# Fitting a nanobody to a mixed helical surface

Two helices and the loop between them pose an awkward chemical problem. Their greasy side chains sit among lysines, glutamates and an aspartate, so a binder has to cover the nonpolar surface without cutting charged groups off from water or a partner. This site belongs to our target, an Rpn family recombination-promoting nuclease/putative transposase from Sphingobacterium, and the sequence may represent just one domain. All structures and effects on binding here are computational predictions, with nothing measured.

Target sequence: MALSFQTYVFGLIFDIGEVSNLNSEDMKAYELSLKDKRDAESIRLTAERIGMEKGMEKGIEKGRQEERAKAEAEKRISALKMLKSGFEPKVIADIIGLSIEEIEKLK

Starting nanobody: QVQLVESGGGSVQAGGSLRLSCAASGVTDSEIVEGWFRQAPGKQREFVAAILISTGTTYYADSVKGRFTITRDNAKNTMYLQMDSLKPEDTAVYYCNAVNKENFFLFELYWGQGTQVTVSS

The predicted pose of the binder on its target:
Amino acid sequence: MALSFQTYVFGLIFDIGEVSNLNSEDMKAYELSLKDKRDAESIRLTAERIGMEKGMEKGIEKGRQEERAKAEAEKRISALKMLKSGFEPKVIADIIGLSIEEIEKLK
Amino acid sequence: QVQLVESGGGSVQAGGSLRLSCAASGVTDSEIVEGWFRQAPGKQREFVAAILISTGTTYYADSVKGRFTITRDNAKNTMYLQMDSLKPEDTAVYYCNAVNKENFFLFELYWGQGTQVTVSS
Repeated sequence: MALSFQTYVFGLIFDIGEVSNLNSEDMKAYELSLKDKRDAESIRLTAERIGMEKGMEKGIEKGRQEERAKAEAEKRISALKMLKSGFEPKVIADIIGLSIEEIEKLK
Repeated sequence: QVQLVESGGGSVQAGGSLRLSCAASGVTDSEIVEGWFRQAPGKQREFVAAILISTGTTYYADSVKGRFTITRDNAKNTMYLQMDSLKPEDTAVYYCNAVNKENFFLFELYWGQGTQVTVSS
């Protein structure tokens, strides 16, 4: 079981026995321990923010890819309806925005 | 809901003329194309002419170019097919058609009941 930072620091003071006898090196080590805790918290919060930003960017790109695929499938469904009804490919191309080559492949 | 009704069919001698009408009701801003198709007995339905609603651009099958003219009266929601220099091979049931967007890329097609055109030699 790992000791908490507060428990560790409190134990150091207790082992030394008297606060008035702390030398400047012991006080500096104590202050560095407090700084390290604040630095670790700041690093963790920064990493959490960066991770959320990257996760949102990835989700937006996946959504764009899915919408493009849906649009292409729907265009092909509509082109097939018009082809089966007898429309000429050039009329379909002008309306749907598929190339005449793409429409000819649906036949 | 779009409903299409054809009229103006009949019998005429070769070289004659007829004008077909297609009255549309229930038309919305989603309508993008109107057109004419025809079907002779025992044959597949074939494209005759189409008009784009937004631009007025027209398309014709090669077999009718120079003889048929498609027009549309947007105020009356009525499409016309002027058929000149008629030939016996133009004999068919003529159907009007409308194409609507149900969403940006999905289309629905609507058809009239048809009107008979008979061209005798």

Numbering runs sequentially along each chain, without an antibody numbering scheme. Target residues are always labelled as such, and all others are the binder's.

In the starting model, the nanobody's third binding loop, CDR3, lies along the helix carrying target Ser78. CDR1 and CDR2 meet the helix carrying target Ile95, while framework residues cover the turn around target Phe87. Each round mutates the current lead, the best design so far.

## 1. F105Y+L106Y

Would you expect F105Y+L106Y to improve, impair or maintain binding?

Result: It likely impairs binding severely, and the starting design stays.

In CDR3, Phe105 rests against target Ala71, Glu74 and Lys75, and Leu106 against target Glu74 and Ile77. With two tyrosines, the binder can no longer be placed reliably. Extra bulk or polarity may be responsible, but neither mutation can be blamed individually.

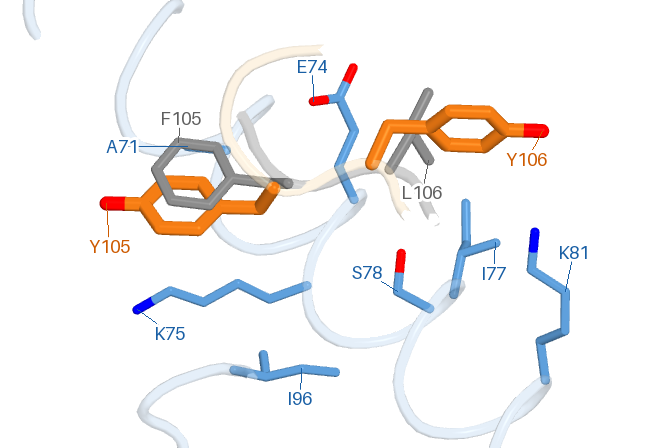
F105Y+L106Y near target Ala71, Glu74, Lys75 and Ile77, with old side chains gray, new ones orange and target residues blue. Here and below, any dashes link polar atoms that lie close in one sampled model; the discussion ignores those that don't recur across predictions.

## 2. Y59R

Does Y59R enhance binding?

Result: No, predicted binding falls sharply.

Tyr59 in CDR2 lies against target Val91 and Asp94 and hydrogen-bonds to the aspartate. Arginine keeps the valine contact and forms a salt bridge with that aspartate. Elsewhere, Phe47 and Asn97 lose target Phe87, and Leu52 loses target Ile95. Pairing charges apparently cannot replace the fit of the ring.

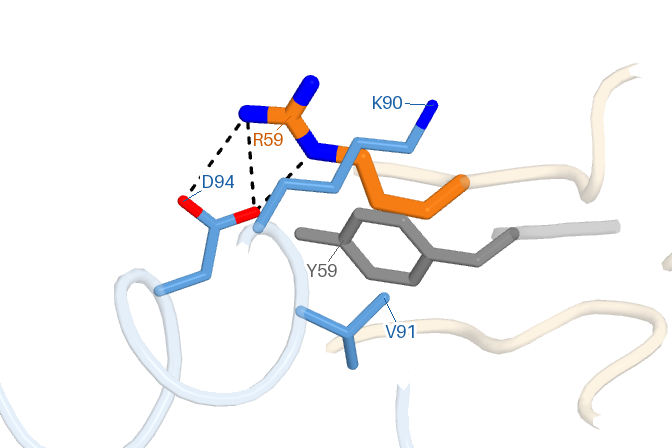
Y59R beside target Lys90, Val91 and Asp94.

## 3. Y59S

Is the interaction likely to be reinforced by Y59S?

Result: No, it is likely to be badly undermined.

Serine retains a hydroxyl, but the model finds no dependable arrangement for the complex. This side chain is probably too short to cover target Val91 or reach target Asp94 as tyrosine does.

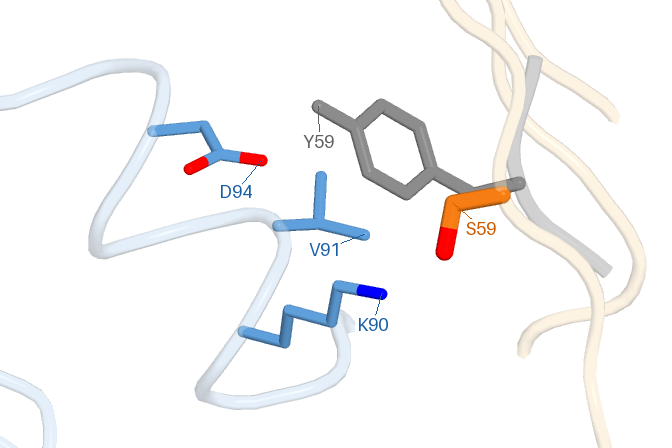
Y59S with target Lys90, Val91 and Asp94.

## 4. Y59F

Will Y59F strengthen, weaken or preserve binding?

Result: It likely weakens binding greatly, so Tyr59 stays.

Phenylalanine keeps the ring and drops the hydroxyl that can bond to target Asp94. Even this small change leaves the binder's placement uncertain. Together with arginine and serine, it suggests that the position needs both the ring and a hydroxyl at its tip.

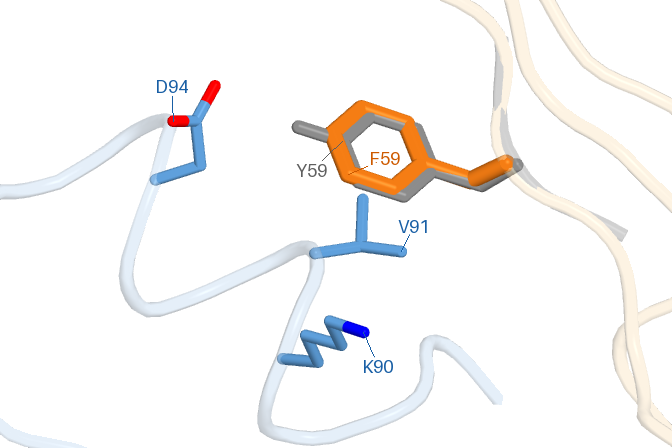
Y59F alongside target Lys90, Val91 and Asp94.

## 5. F107V

Does the F107V variant bind the target better?

Result: Yes, predicted binding improves, and this becomes the current lead.

Phe107 in CDR3 contacts target Ser78, Met82, Ile95 and Ile96, while its backbone hydrogen-bonds to target Ser78 and Lys81. Valine keeps those bonds and the serine contact but gives up the rest, and Ile32 now reaches target Ile95. A compact side chain may let the neighboring loops settle more comfortably, even though it touches less of the target itself.

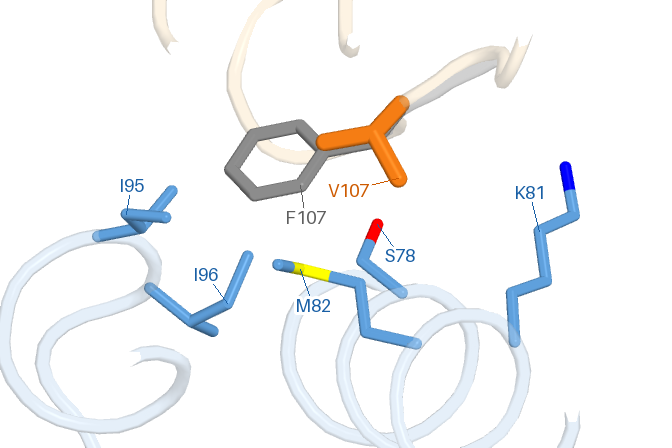
F107V among target Ser78, Lys81, Met82, Ile95 and Ile96.

## 6. V33L+F104G

Is V33L+F104G likely to reinforce the interaction?

Result: Yes, it is likely reinforced, and both mutations join F107V in the current lead.

In CDR1, Leu33 touches target Phe87 and Ile95, as valine did. In CDR3, position 104 only grazes target Glu74 before and after. Lys101 gains a hydrogen bond to the backbone of target Ile95, and Leu109 gains contact with target Lys81 and Phe87. Meanwhile, Phe47 slips off target Phe87 and Leu52 draws back from target Ile95.

Leucine may fill the nonpolar patch better, or glycine may relax the loop, but their contributions cannot be separated.

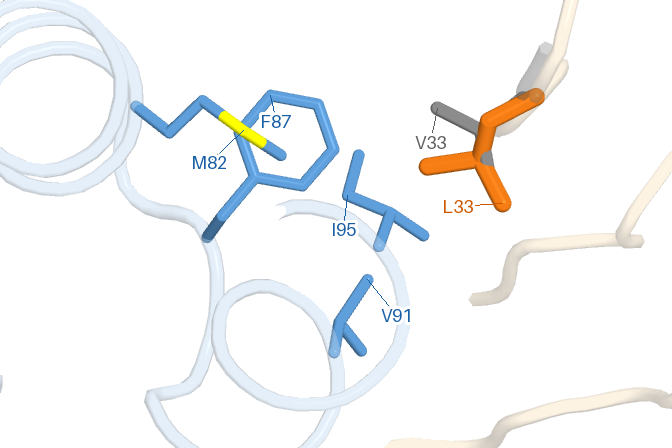
V33L facing target Met82, Phe87, Val91 and Ile95.

## 7. L52I+F105H

Should L52I+F105H improve, impair or maintain binding?

Result: It likely maintains binding, and the current lead stands.

Ile52 in CDR2 settles against target Ile95, which leucine only brushed. His105 reproduces phenylalanine's contacts, including backbone hydrogen bonds to target Glu74 and Ser78. Phe47 regains target Phe87 as Leu109 loses it, perhaps an even trade.

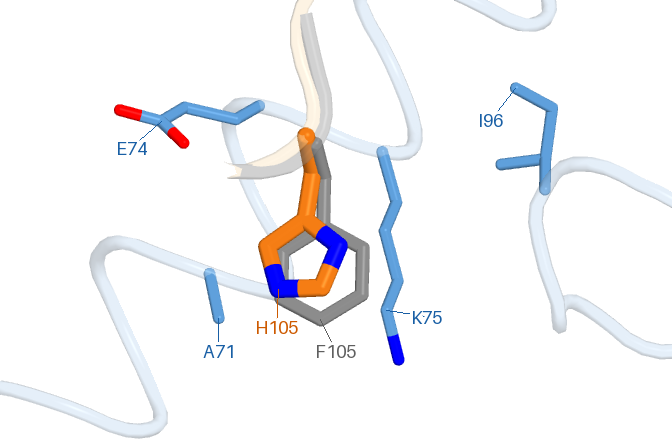
F105H near target Ala71, Glu74 and Lys75.

## 8. I32L+N103R

Does I32L+N103R enhance binding?

Result: No, predicted binding is essentially unaltered, and neither mutation is kept.

Leucine preserves the CDR1 contact with target Ile95. In CDR3, Asn103 has no lasting partner, and arginine merely skims target Glu74. Gains elsewhere, such as Val99 meeting target Met82, come with losses that include the Lys101 hydrogen bond.

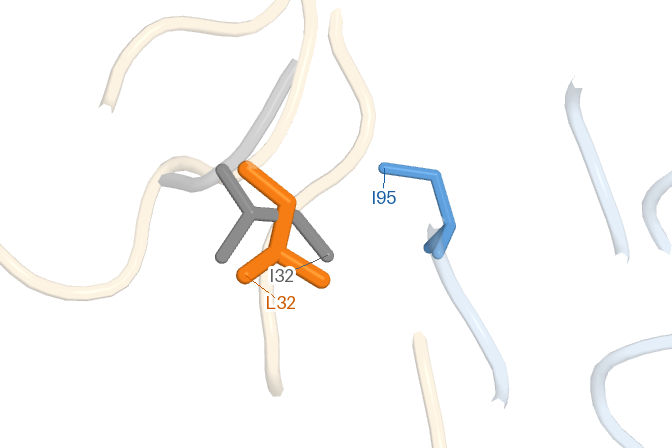
I32L next to target Ile95.

## 9. Y59E+F105K

Is the interaction likely to be strengthened by Y59E+F105K?

Result: No, it is likely to be far weaker.

In the current lead, Tyr59 lies against target Lys90, Val91 and Asp94, and Phe105 against the other helix. Replacing both rings with charges leaves no trustworthy model of the complex. Glutamate might repel target Asp94, and lysine might repel target Lys75, though losing Tyr59 could be enough by itself.

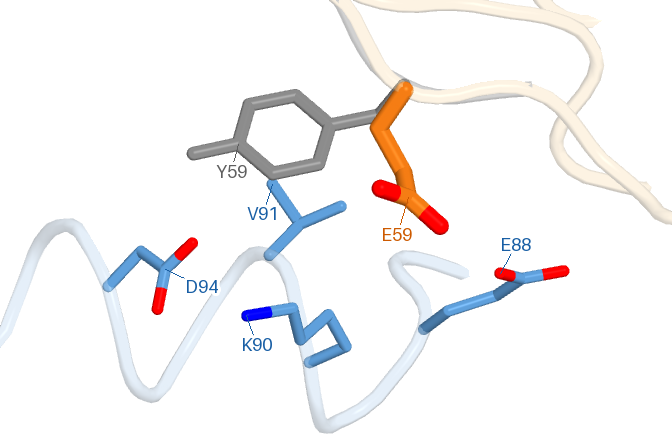
Y59E laid onto the earlier design's pose, with target Glu88, Lys90, Val91 and Asp94.

## 10. T55R

Would T55R help binding, hurt it or leave it alone?

Result: It likely leaves binding about the same and is not carried forward.

Neither threonine nor arginine makes a persistent target contact from this CDR2 position. The Lys101 hydrogen bond disappears again, suggesting that it contributes little.

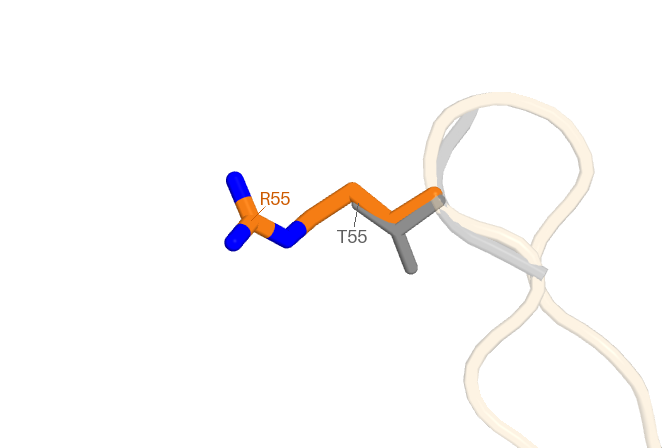
T55R, with no target residue close enough to draw.

## 11. L106W+V107T

Does the L106W+V107T variant bind more tightly?

Result: No, it is predicted to bind much more weakly.

Leu106 sits against target Glu74 and Ile77. Tryptophan instead reaches target Ile95 and Ile96, and its backbone bonds to target Ser78. Thr107 loses valine's backbone bonds to target Ser78 and Lys81, and Phe105 loses its bond to target Glu74. CDR3 appears to shift against the helix, whether from tryptophan's bulk, threonine's polarity or both.

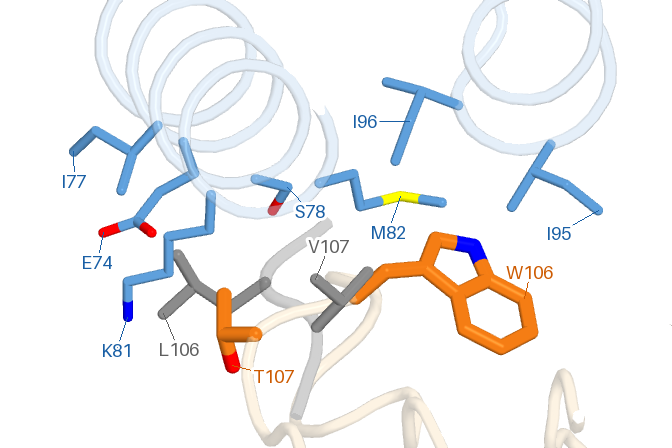
L106W+V107T with target Glu74, Ile77, Ser78, Lys81, Ile95 and Ile96.

## 12. F105H

Is F105H alone likely to reinforce the interaction?

Result: No, it is likely left as is, and Phe105 stays.

Histidine covers target Ala71, Glu74 and Lys75 just as phenylalanine does, with the same backbone bonds. A flat ring seems to serve here even when it is smaller and more polar.

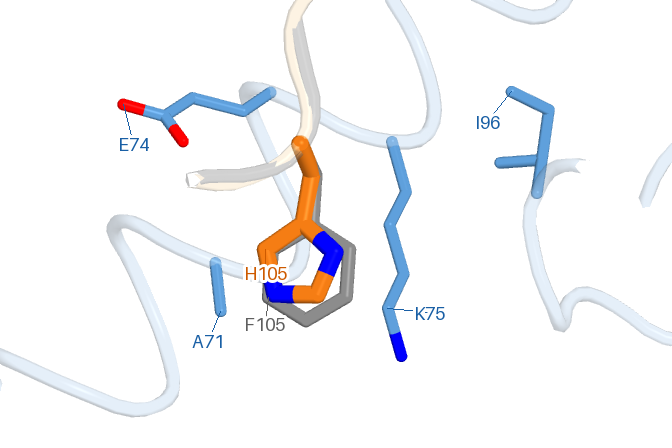
F105H beside target Ala71, Glu74, Lys75 and Ile96.

## 13. N103R

On its own, will N103R improve, impair or maintain binding?

Result: It likely maintains binding, leaving the current lead in place.

Arginine again makes only glancing contact with target Glu74, where asparagine had no steady partner. Phe47 replaces Leu109 against target Phe87, and the Lys101 bond is lost. Opposite charges probably gain little from such a loose encounter.

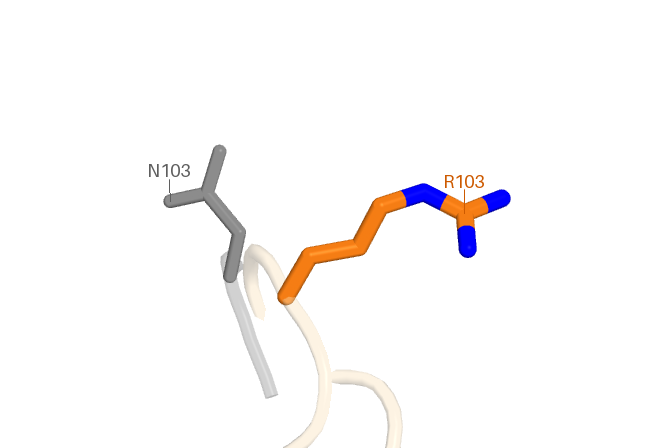
N103R, with no target residue near enough to show.

## 14. Y59D+V107S

Does Y59D+V107S enhance binding?

Result: No, predicted binding drops steeply.

The binder has no reliable placement, so new contacts cannot be read. Aspartate removes the tyrosine ring and may bring a like charge near target Asp94, while serine removes valine's nonpolar surface beside target Ser78. Since every Tyr59 replacement has fared badly, this says little about serine alone.

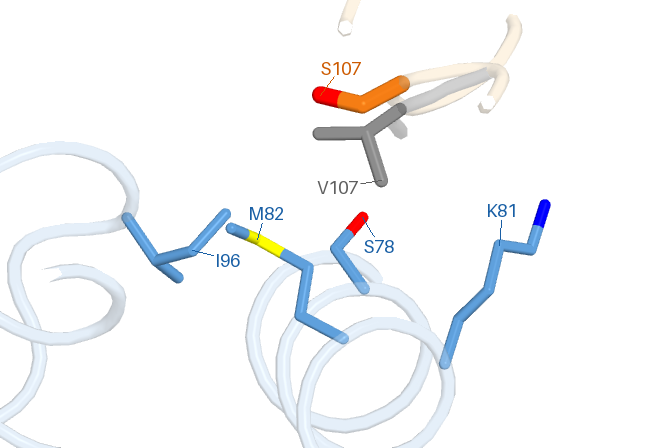
V107S laid onto the earlier design's pose, with target Ser78, Lys81, Met82 and Ile96.

## 15. L52I

Is the interaction likely to be reinforced by L52I alone?

Result: No, it is likely unchanged, and Leu52 stays.

Isoleucine turns a marginal touch on target Ile95 into a fuller contact, and Phe47 regains target Phe87. Losing the Lys101 bond and Leu109's contact with target Phe87 may offset any benefit.

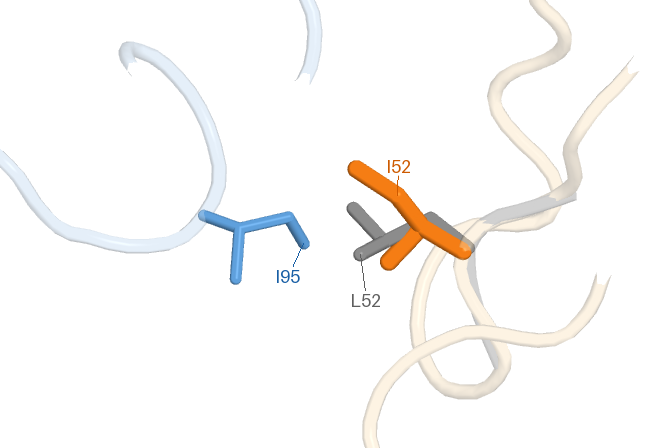
L52I next to target Ile95.

## 16. L52F+K101N

Would you expect L52F+K101N to raise, lower or preserve affinity?

Result: It likely preserves affinity, and neither mutation is adopted.

The larger Phe52 reaches both target Asp94 and Ile95, while the shorter Asn101 loses lysine's bond to the target backbone. Val107 picks up target Met82, and Leu33 lets go of target Phe87. These effects may cancel, or each may be small.

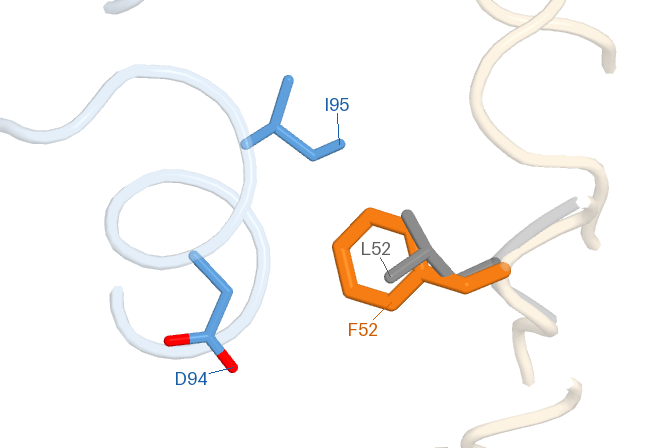
L52F alongside target Asp94 and Ile95.

## 17. L109M

Does L109M enhance binding?

Result: No, predicted binding is about the same, and Leu109 stays.

Methionine keeps this CDR3 position's contacts with target Lys81 and Phe87 and adds target Met82 and Ser85. Phe47 also regains target Phe87. The contacts do not explain why broader coverage brings no gain.

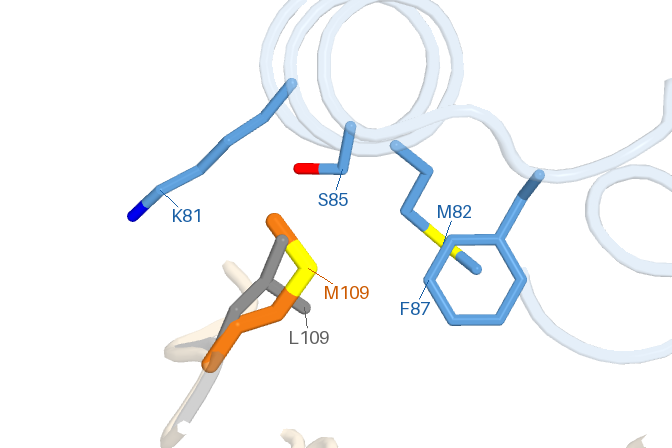
L109M among target Lys81, Met82, Ser85 and Phe87.

## What this target wants

The best design is the lead from round 6, V33L+F104G+F107V. Its interface is modelled with confidence, and its predicted binding is far better than the starting nanobody's.

Final sequence: QVQLVESGGGSVQAGGSLRLSCAASGVTDSEILEGWFRQAPGKQREFVAAILISTGTTYYADSVKGRFTITRDNAKNTMYLQMDSLKPEDTAVYYCNAVNKENGFLVELYWGQGTQVTVSS

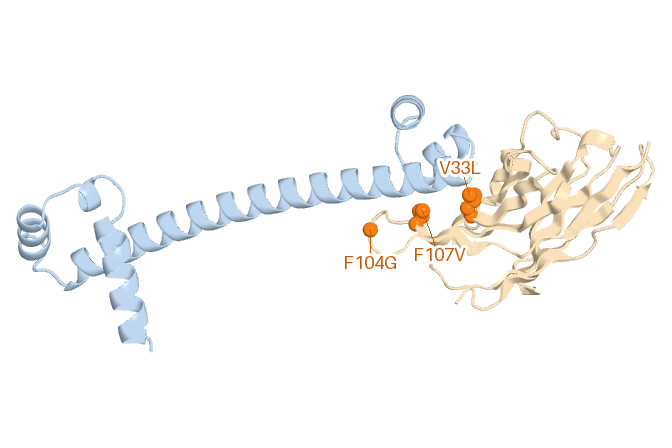
The final complex, with the target pale blue, the binder pale orange and side chains that differ from the start as orange spheres.

The clearest preference in the predictions is for tyrosine at binder position 59, with its ring against target Val91 and a hydrogen bond to target Asp94. They also favor a CDR3 whose backbone bonds to target Glu74, Ser78 and Lys81. That arrangement works with phenylalanine or histidine at 105, leucine at 106, and valine in preference to phenylalanine at 107.

Nonpolar Ile32, Leu33, Val99 and Leu109 cover the patch formed by target Phe87 and Ile95. Framework residues Phe37, Arg45, Phe47 and Trp111 surround the target's turn, though no round tests them. Positions 32, 52 and 109 tolerate the other hydrophobic side chains tried, and arginine at the peripheral positions 55 and 103 adds nothing evident.

The predictions argue against replacing Tyr59, and against the paired CDR3 mutations that put a large aromatic at 106. They favor keeping the tyrosine in place, the nonpolar patch covered and the CDR3 backbone aligned with its helix.